The target is a DUF2799 domain-containing protein from Vibrionales: MRKTIVVGLLIGLAGCAASTQQLAEDGDWSEIGYRDGLRGQTQRSYSALNKFGQANQADYDQGYLKGVAEYCNPDHAYQIGLSGFNYEGVCEGTEEAQRFRMEWQRGWADSNN
The starting binder is an antibody Fv with a heavy chain (HC) and a light chain (LC), each numbered straight through from its first residue: VH: EVQLQQSGAELVKPGASVKLSCTASGFTSTNSSVHWVKQRPEQGLEWIGRIYLRNGNTRYDPKFQGKATITADTSSNSAYLQVSSLTSEDTAVYYCARIYDSFLILEYWGQGTSVTVSS VL: DIQMTQTTSSLSASLGDRVTISCRASQDINRYLNWYQQKPDGTVKLLIYYASKLQSGVPSRFSGSGSGTDYSLTISNLEQEDVATYFCQQSNGYPLTFGGGTKLEIK

Co-folded model of the target and the binder:
């Protein structure tokens, strides 16, 4: 099975190279978490993760926090908003949260005008 | 594997409209946008616009507003481009392209649909 | 609108050569610059995004560089399959705009 290496926010997600189900079958819960965080999605519950197999919550959470830290770069927030993706608030509570939200909103406005 | 399959070539008369389709397979997420790109013979690429699949919001290059209409049907994983009031300037290959994640990166492209406007 | 300019419209090179294709933006695009390959049959694929990041499955002989308004794509060790037209495209803002393309032929 080919494993897709996701490096940094801007490499993006090699798309559909490995599904969440395939990553779960491989036991790579940290990668599932990392992708969720990097995409700015809210953290999945244990029950949601267990739909894919016996979840390793600790690995998922560790990967998730790493992905969120990379996602929450205000220098890219305008582009995230410009691409039309919603901001789910995952950066709230960080020192950069206000600037991220403001830049995202600016990109979102430009996307929808 | 992710694939975008576009509808077949069109030969149409000036003044008519044409509706092109782009159907995705291998995608597992609707958190994406579909973009349409025009390429006239021996010319470069022009971005027409895009539709965000989750909510149907569209954005167009001002040059194509009123000329092009982009729609989508998420139940069939399809997007459509309608080009109206056809002239010889509309003779082109039309590509659909789809971003998968956060950035305006046209990651996956369809094979293109040739439209010929007979004058 | 952000204008993208590829001043070289065509070039010819030999197998094994190293070529560099230039792209200039009319304003700072903050490295939001992508490179695409269009094969002679019309097939288009992404090679490079964010100026220098290699798309999955693309050979490492392709590389990108640049910042501000000036960007380049470098293809080392040219192979026959590299015969194509190469387009840059900015994603810094709407409308998305492309360079005019650079057609590469192997002599």
């Amino acid at each position: 099975m080919r494993k897709t290496i996701v490096v940094g926010l801007l490499i993006g997600l090699a798309g559909c190279a490995a599904s969440t189900q395939q990553l779960a079958e491989d036991g790579d819960w940290s990668e599932i978490g990392y992708r969720d965080g990097l995409r700015g999605q809210t953290q999945r519950s244990y029950s949601a993760l267990n739909k894919f197999g016996q979840a390793n919550q600790a690995d998922y959470d560790q990967g998730y926090l790493k992905g969120v830290a990379e996602y929450c770069n205000p220098d890219h927030a305008y582009q995230i908003g410009l691409s039309g993706f919603n901001y789910e608030g995952v950066c709230e509570g960080t020192e950069e949260a206000q600037r991220f939200r403001m830049e995202w909103q600016r990109g979102w406005a430009d996307s929808n005008n | 594997e992710v694939q975008l399959q576009q509808s077949g070539a069109e030969l149409v008369k000036p003044g008519a409209s044409v509706k092109l389709s782009c159907t995705a397979s291998g995608f597992t997420s609707t958190n994406s946008s579909v973009h349409w790109v025009k390429q006239r013979p021996e010319q470069g690429l022009e971005w027409i616009g895009r539709i965000y699949l989750r909510n149907g919001n569209t954005r167009y290059d001002p040059k194509f507003q009123g000329k092009a209409t982009i729609t989508a049907d998420t139940s069939s994983n399809s997007a459509y481009l309608q080009v109206s009031s056809l002239t010889s300037e509309d003779t082109a290959v039309y590509y659909c392209a789809r971003i998968y994640d956060s950035f305006l990166i046209l990651e996956y492209w369809g094979q293109g649909t040739s439209v010929t406007v007979s004058s | 609108d952000i204008q993208m300019t590829q001043t070289t419209s065509s070039l010819s090179a030999s197998l094994g050569d190293r070529v560099t294709i230039s792209c200039r933006a009319s304003q700072d695009i903050n490295r939001y610059l992508n490179w695409y390959q269009q094969k002679p049959d019309g097939t288009v694929k992404l090679l490079i995004y964010y100026a220098s990041k290699l798309q999955s499955g693309v050979p490492s002989r392709f590389s990108g560089s640049g910042s501000g308004t000036d960007y380049s794509l470098t293809i080392s060790n040219l192979e026959q399959e590299d015969v194509a037209t190469y387009f840059c495209q900015q994603s810094n803002g709407y409308p998305l705009t492309f360079g005019g393309g650079t057609k590469l032929e192997i002599k």
All of the structures here, and every effect on binding, were computed from models; none of it has been tested in the lab.

The first variant carried the mutation HC F103→I. F103 sits in CDR-H3, and in the starting design its ring lay against the target's H76 and Q79. With the running best as the baseline, F103→I was predicted to lower affinity for the target, so phenylalanine stayed. The model could not place the isoleucine variant reliably, which leaves no new contacts to read. A likely reason is the loss of the flat aromatic ring that had covered H76 and Q79.

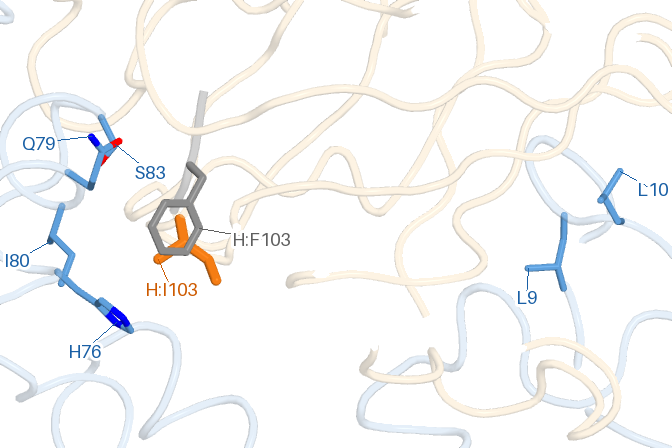
Close-up of HC F103→I, with the old side chain in gray, the new one in orange and target residues, including H76, Q79 and I80, in blue. Here and below, any dashes link polar atoms that lie close in one sampled model; the description keeps to bonds found in a majority of the models.

Next came HC S102→P, one position earlier in CDR-H3. S102 touched the target's I80 and F85, and its backbone hydrogen-bonded to S83. Binding-wise, the S102→P variant was predicted to be improved, and it became the running best. P102 kept all of those contacts and added Y71. The pose also shifted: HC R54 formed a salt bridge with the target's E88, and HC Y52 a hydrogen bond to the backbone of N86, while HC N31 lost its packing on F85. Proline's rigid, nonpolar ring probably suited this greasy patch, though the shift may have contributed too.

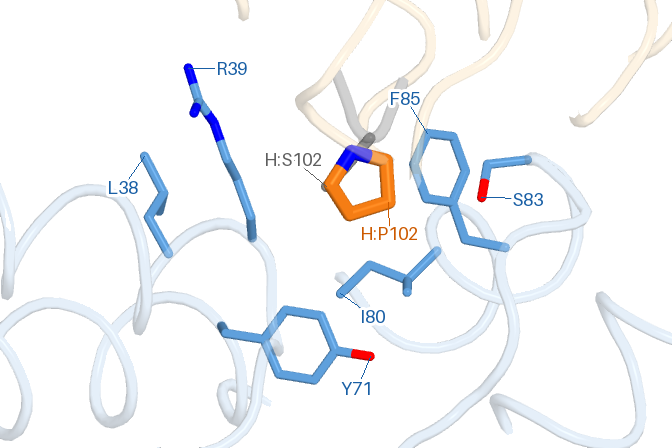
Close-up of HC S102→P, with target residues including Y71, I80, S83 and F85.

The next mutation was on the other chain: LC Y32→F, in CDR-L1. The side chain of Y32 hydrogen-bonded to H76 and to the backbone of D75 on the target, and its ring rested on Q79. The Y32→F variant was set against the running best, and its predicted binding to the target was found to be inferior. Tyrosine was kept. F32 still packed against H76 and Q79, but both hydrogen bonds were gone. Phenylalanine is tyrosine without the hydroxyl, so that missing group is the likely cause.

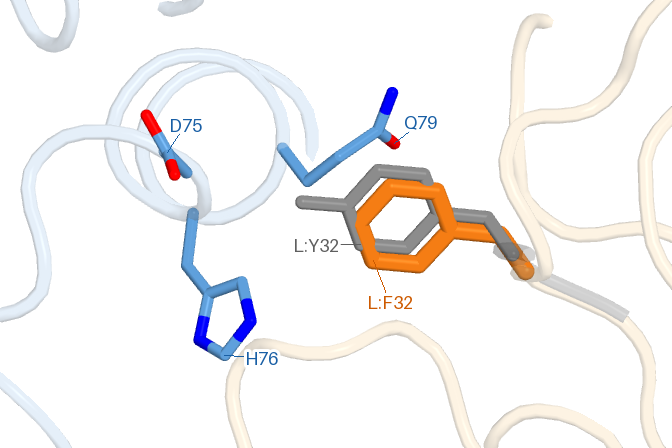
Close-up of LC Y32→F, with the target's D75, H76 and Q79.

LC N92→K followed, in CDR-L3. N92 held the target's Q79 twice, once through its backbone and once through its side chain. By the model's reckoning, the N92→K variant was about as good a binder as the running best, which was left unchanged. K92 kept the backbone bond and lost the side-chain one. Several heavy-chain contacts rearranged as the pose shifted, with HC N31 and HC R50 gaining hydrogen bonds to the target's backbone. The side-chain bond to Q79 was probably not worth much by itself, or the new bonds made up for it.

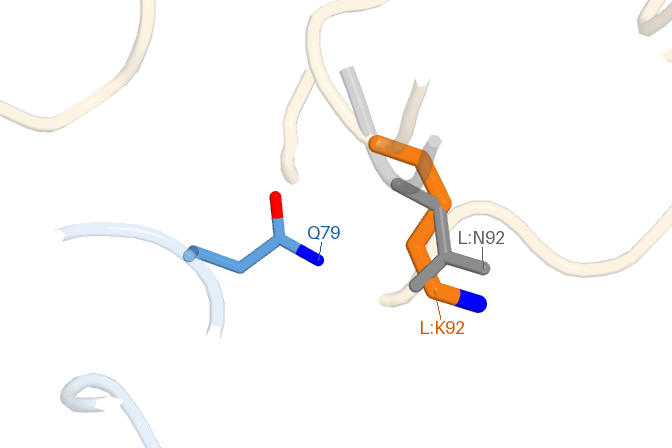
Close-up of LC N92→K, with the target's Q79.

Also in CDR-L3 was LC Y94→W. The side chain of Y94 hydrogen-bonded to the backbone of the target's L82, and the ring packed on L82 and S111. With the running best as the baseline, Y94→W was predicted to keep affinity for the target at about the same level, and the running best stood. W94 retained the bond to L82 and the packing on it, exchanging S111 for S83. Both side chains are large aromatics that can hydrogen-bond, which probably explains why one could stand in for the other.

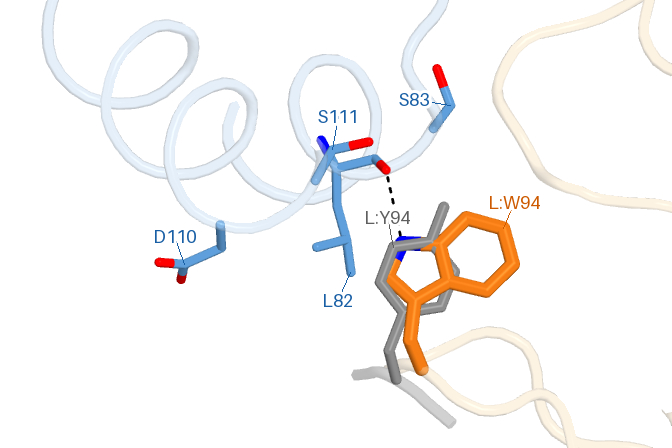
Close-up of LC Y94→W, with the target's L82, S83, D110 and S111.

HC N55→M moved the work to CDR-H2. N55 sat at the edge of the interface, only grazing the target's N86 and W108. Binding-wise, the N55→M variant was predicted to be badly impaired, and asparagine remained. No dependable pose came out of the model, so there were no contacts to compare. N55 had touched so little that its contacts don't account for so large a drop; the swap of a polar side chain for a long, greasy one may be part of it.

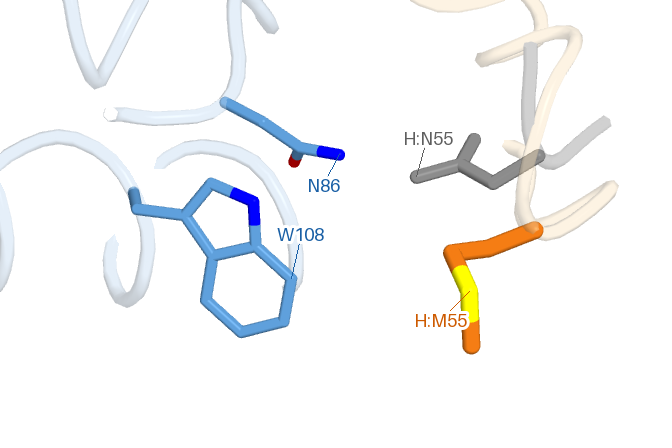
Close-up of HC N55→M, with the target's N86 and W108.

HC N31→L changed a residue in CDR-H1. In the running best, N31 made only slight contact with the target's R39, Q41 and F85. The N31→L variant was set against the running best, and its predicted binding was found to be far inferior, so N31 stayed. Again the model gave no trustworthy placement. Leucine can't offer the polar groups asparagine has, which may matter beside R39 and Q41, but the faint contacts leave most of the drop unexplained.

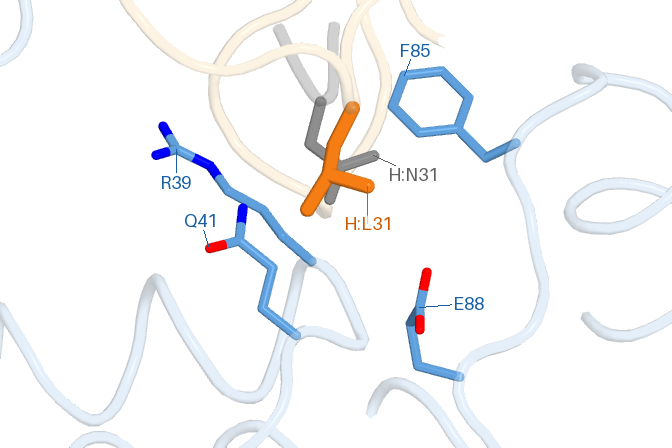
Close-up of HC N31→L, the variant laid onto the earlier design's pose, with the target's R39, Q41, F85 and E88.

HC P102→H returned to the CDR-H3 proline, which lay against the target's Y71, I80 and F85 and hydrogen-bonded to S83 through its backbone. By the model's reckoning, the P102→H variant was a weaker binder than the running best, and proline was retained. H102 touched L38 and I80, and its side chain hydrogen-bonded to L38's backbone. The contacts with Y71 and F85 and the bond to S83 were lost. Histidine is more polar than proline, which probably made it a poorer match for this mostly nonpolar surface.

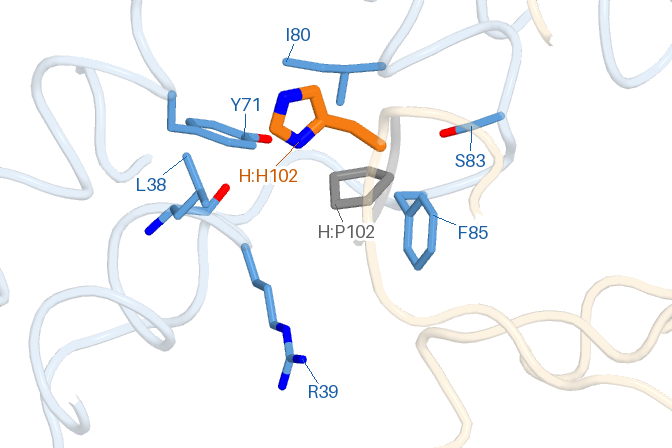
Close-up of HC P102→H, with target residues including L38, Y71, I80, S83 and F85.

HC Y100→P was another CDR-H3 mutation. Y100 packed on the target's R39. With the running best as the baseline, Y100→P was predicted to lower affinity for the target severely, and tyrosine stayed in place. The model reached no firm pose for this variant. Proline is smaller, lacks the aromatic ring that lay on R39, and stiffens the backbone; any of these could have hurt.

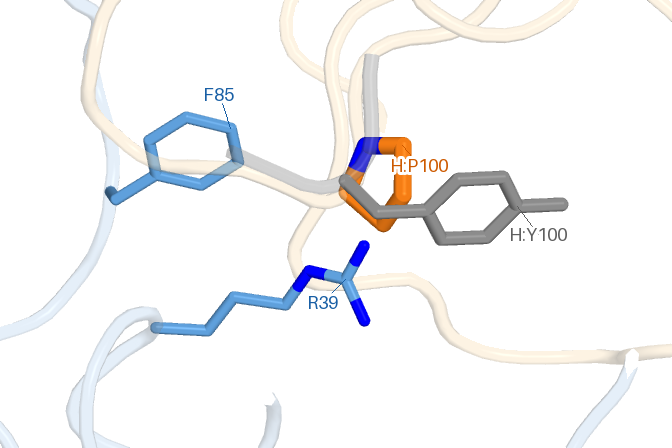
Close-up of HC Y100→P, with the target's R39 and F85.

With HC P102→L, position 102 changed again, starting from the same proline contacts: Y71, I80 and F85 on the target, plus the backbone bond to S83. Binding-wise, the P102→L variant was predicted to be impaired, and P102 was kept. L102 held on to Y71, I80 and the S83 bond but not F85. Elsewhere, HC D101 gained a salt bridge with the target's R39, while HC R54 lost its own with E88. Leucine is nonpolar too, so greasiness alone doesn't seem to be enough here; proline's stiffness may be what counts.

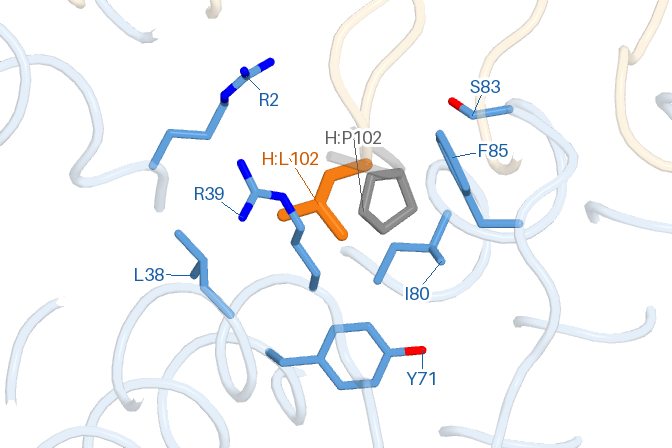
Close-up of HC P102→L, with target residues including Y71, I80, S83 and F85.

LC Y32→S came back to CDR-L1, where Y32 hydrogen-bonded to H76 and the backbone of D75 on the target and packed on Q79. The Y32→S variant was set against the running best, and its predicted binding was found to be far inferior. Y32 stayed. The model found no convincing pose. Serine has a hydroxyl but no ring, and phenylalanine, with a ring but no hydroxyl, had also been predicted to do worse, so this position probably needs both.

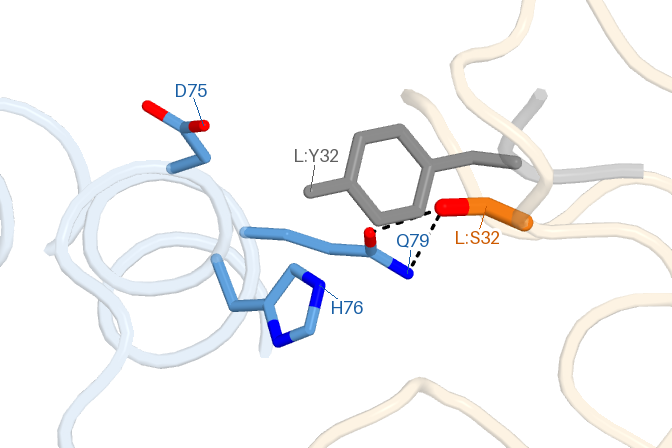
Close-up of LC Y32→S, with the target's D75, H76 and Q79.

HC Y100→E put an acid where Y100 had packed on the target's R39. By the model's reckoning, the Y100→E variant was a stronger binder than the running best, and it took over that role. E100 formed a salt bridge with R39. HC N31 regained its packing on F85, and LC N92 lost its side-chain bond to Q79. The likely reason is charge: a negative side chain facing a positive one.

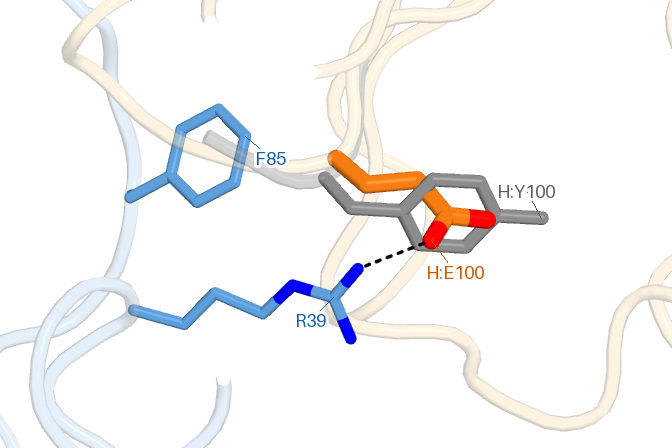
Close-up of HC Y100→E, with the target's R39 and F85.

HC F103→Y added a hydroxyl to the CDR-H3 phenylalanine, which by now packed on the target's H76 and I80. With the running best as the baseline, F103→Y was predicted to lower affinity for the target by a wide margin, so F103 remained. On paper Y103 touched more: L38, Y71, H76 and I80, with side-chain hydrogen bonds to the backbone of E70 and Y71. The contacts don't explain the loss. Perhaps the added polar group fitted poorly in a largely greasy spot.

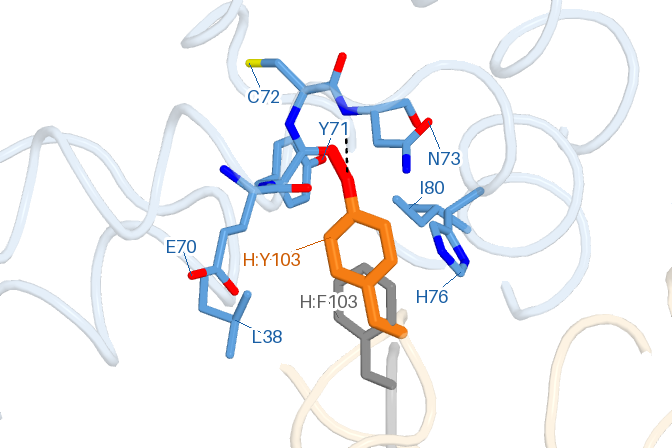
Close-up of HC F103→Y, with target residues including L38, E70, Y71, H76 and I80.

HC N55→D went back to CDR-H2, where N55 still only brushed the target's N86 and W108. Binding-wise, the N55→D variant was predicted to be impaired, and asparagine held its place. D55 made no lasting contact with the target, and HC Y52 stopped packing on N86. Aspartate is close to asparagine in size but negatively charged, and that charge found no partner here, which may be the cost.

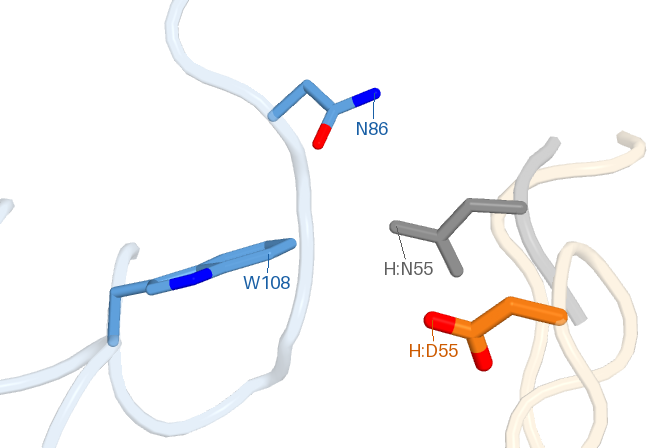
Close-up of HC N55→D, with the target's N86 and W108.

HC I99→T was at the start of the CDR-H3 stretch. I99 barely reached the target's F85. The I99→T variant was set against the running best, and its predicted binding was found to be far superior, making it the new running best. Yet T99 reached F85 no better than isoleucine had. Elsewhere, the backbone of HC P102 gained a hydrogen bond to S83, and HC N57 lost one to N112. These changes don't account for so large a gain. Threonine is more polar, which may suit a residue so little covered by the target, but that is a guess.

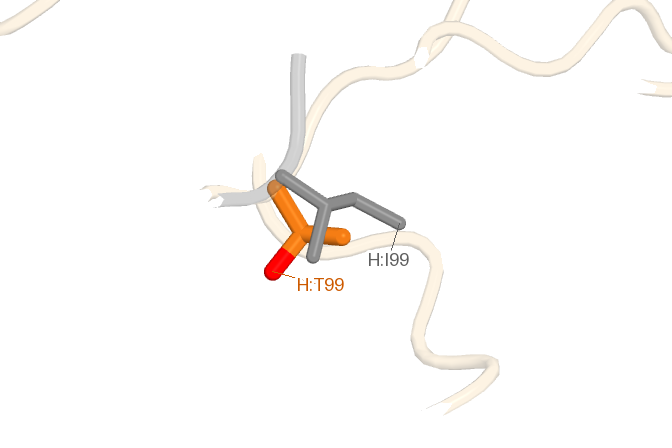
Close-up of HC I99→T, where no target residue is close enough to be drawn.

HC L104→F enlarged a CDR-H3 leucine that packed on the target's L82 and S83. By the model's reckoning, the L104→F variant was a weaker binder than the running best, and leucine stayed. F104 touched the same two residues, but the pose shifted: the salt bridge to R39 passed from HC D101 to HC E107, and HC P102 lost Y71. The bigger ring was probably a tight fit, disturbing its neighbors.

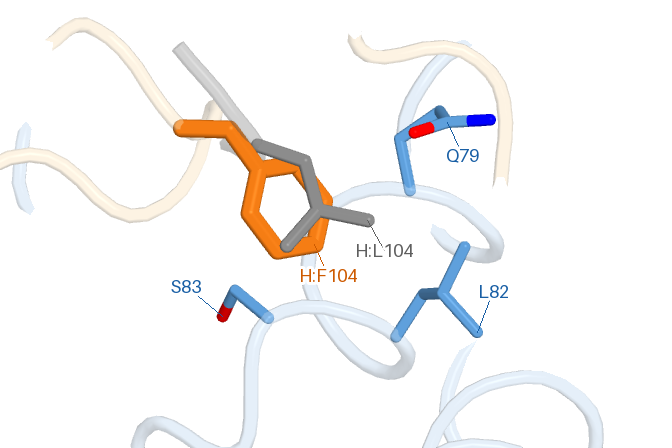
Close-up of HC L104→F, with the target's Q79, L82 and S83.

HC L104→S took the same leucine, again packed on L82 and S83, in the other direction. With the running best as the baseline, L104→S was predicted to lower affinity for the target drastically, so L104 was kept. S104 hardly met S83, and HC P102 lost its backbone bond to S83. Serine is small and polar, so it probably couldn't fill the space leucine had occupied against L82.

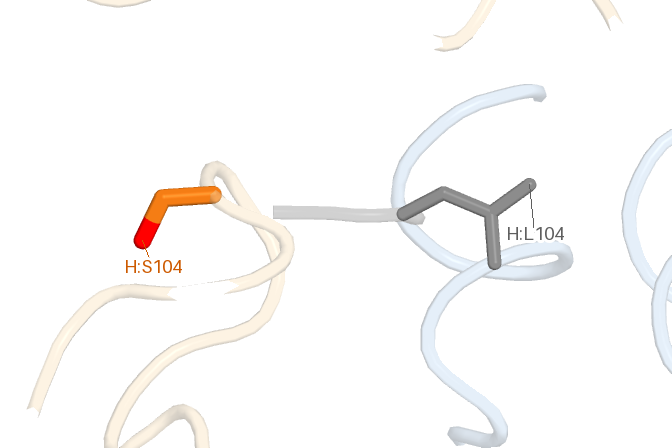
Close-up of HC L104→S, the old binder laid onto the new pose, with no target residue close enough to be drawn.

That left the I99→T variant as the overall best. It carried three heavy-chain mutations, S102→P, Y100→E and I99→T, and was predicted to bind far better than the starting design. Its sequence: VH: EVQLQQSGAELVKPGASVKLSCTASGFTSTNSSVHWVKQRPEQGLEWIGRIYLRNGNTRYDPKFQGKATITADTSSNSAYLQVSSLTSEDTAVYYCARTEDPFLILEYWGQGTSVTVSS VL: DIQMTQTTSSLSASLGDRVTISCRASQDINRYLNWYQQKPDGTVKLLIYYASKLQSGVPSRFSGSGSGTDYSLTISNLEQEDVATYFCQQSNGYPLTFGGGTKLEIK

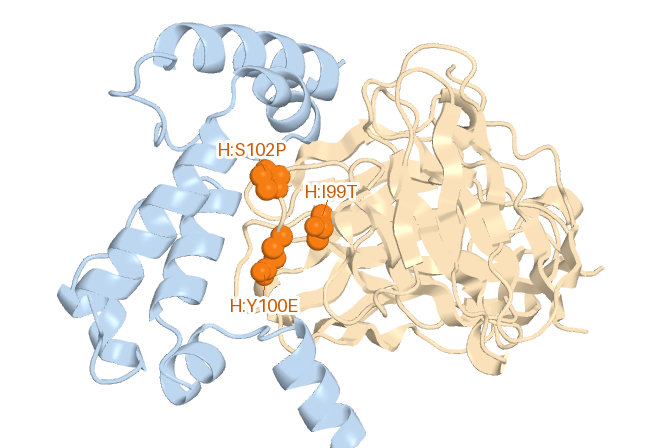
The whole final complex, target in pale blue and binder in pale orange, with the side chains that differ from the start as orange spheres.

So what did the predictions favor for this target? Most of the interface ran through CDR-H3. Position 102 favored proline over serine, histidine and leucine, against the patch formed by Y71, I80 and F85. Position 103 favored phenylalanine: isoleucine lost the ring, and tyrosine fared far worse despite extra contacts. Position 104 favored a mid-sized greasy side chain on L82 and S83, with phenylalanine worse and serine much worse.

R39 on the target favored negative charge. Glutamate at HC 100 was predicted to beat tyrosine, and proline there did badly. HC D101 also paired with R39 in the final model, though it was never mutated. Threonine at HC 99 was strongly favored over isoleucine, for reasons the contacts don't show.

On the light chain, position 32 favored a full tyrosine, ring and hydroxyl together. Position 94 accepted either tyrosine or tryptophan, and position 92 accepted asparagine or lysine, with the backbone bond to Q79 kept in both.

In CDR-H2, R54 paired with the target's E88, and R59 hydrogen-bonded to the backbone of D110, S111 and N113. Neither was mutated, so their worth is inferred from contacts alone.

As for what to avoid, the predictions warned against leucine at HC 31 and against methionine or aspartate at HC 55, even though the original asparagines touched the target only lightly. A residue at the rim with few contacts wasn't necessarily free to change.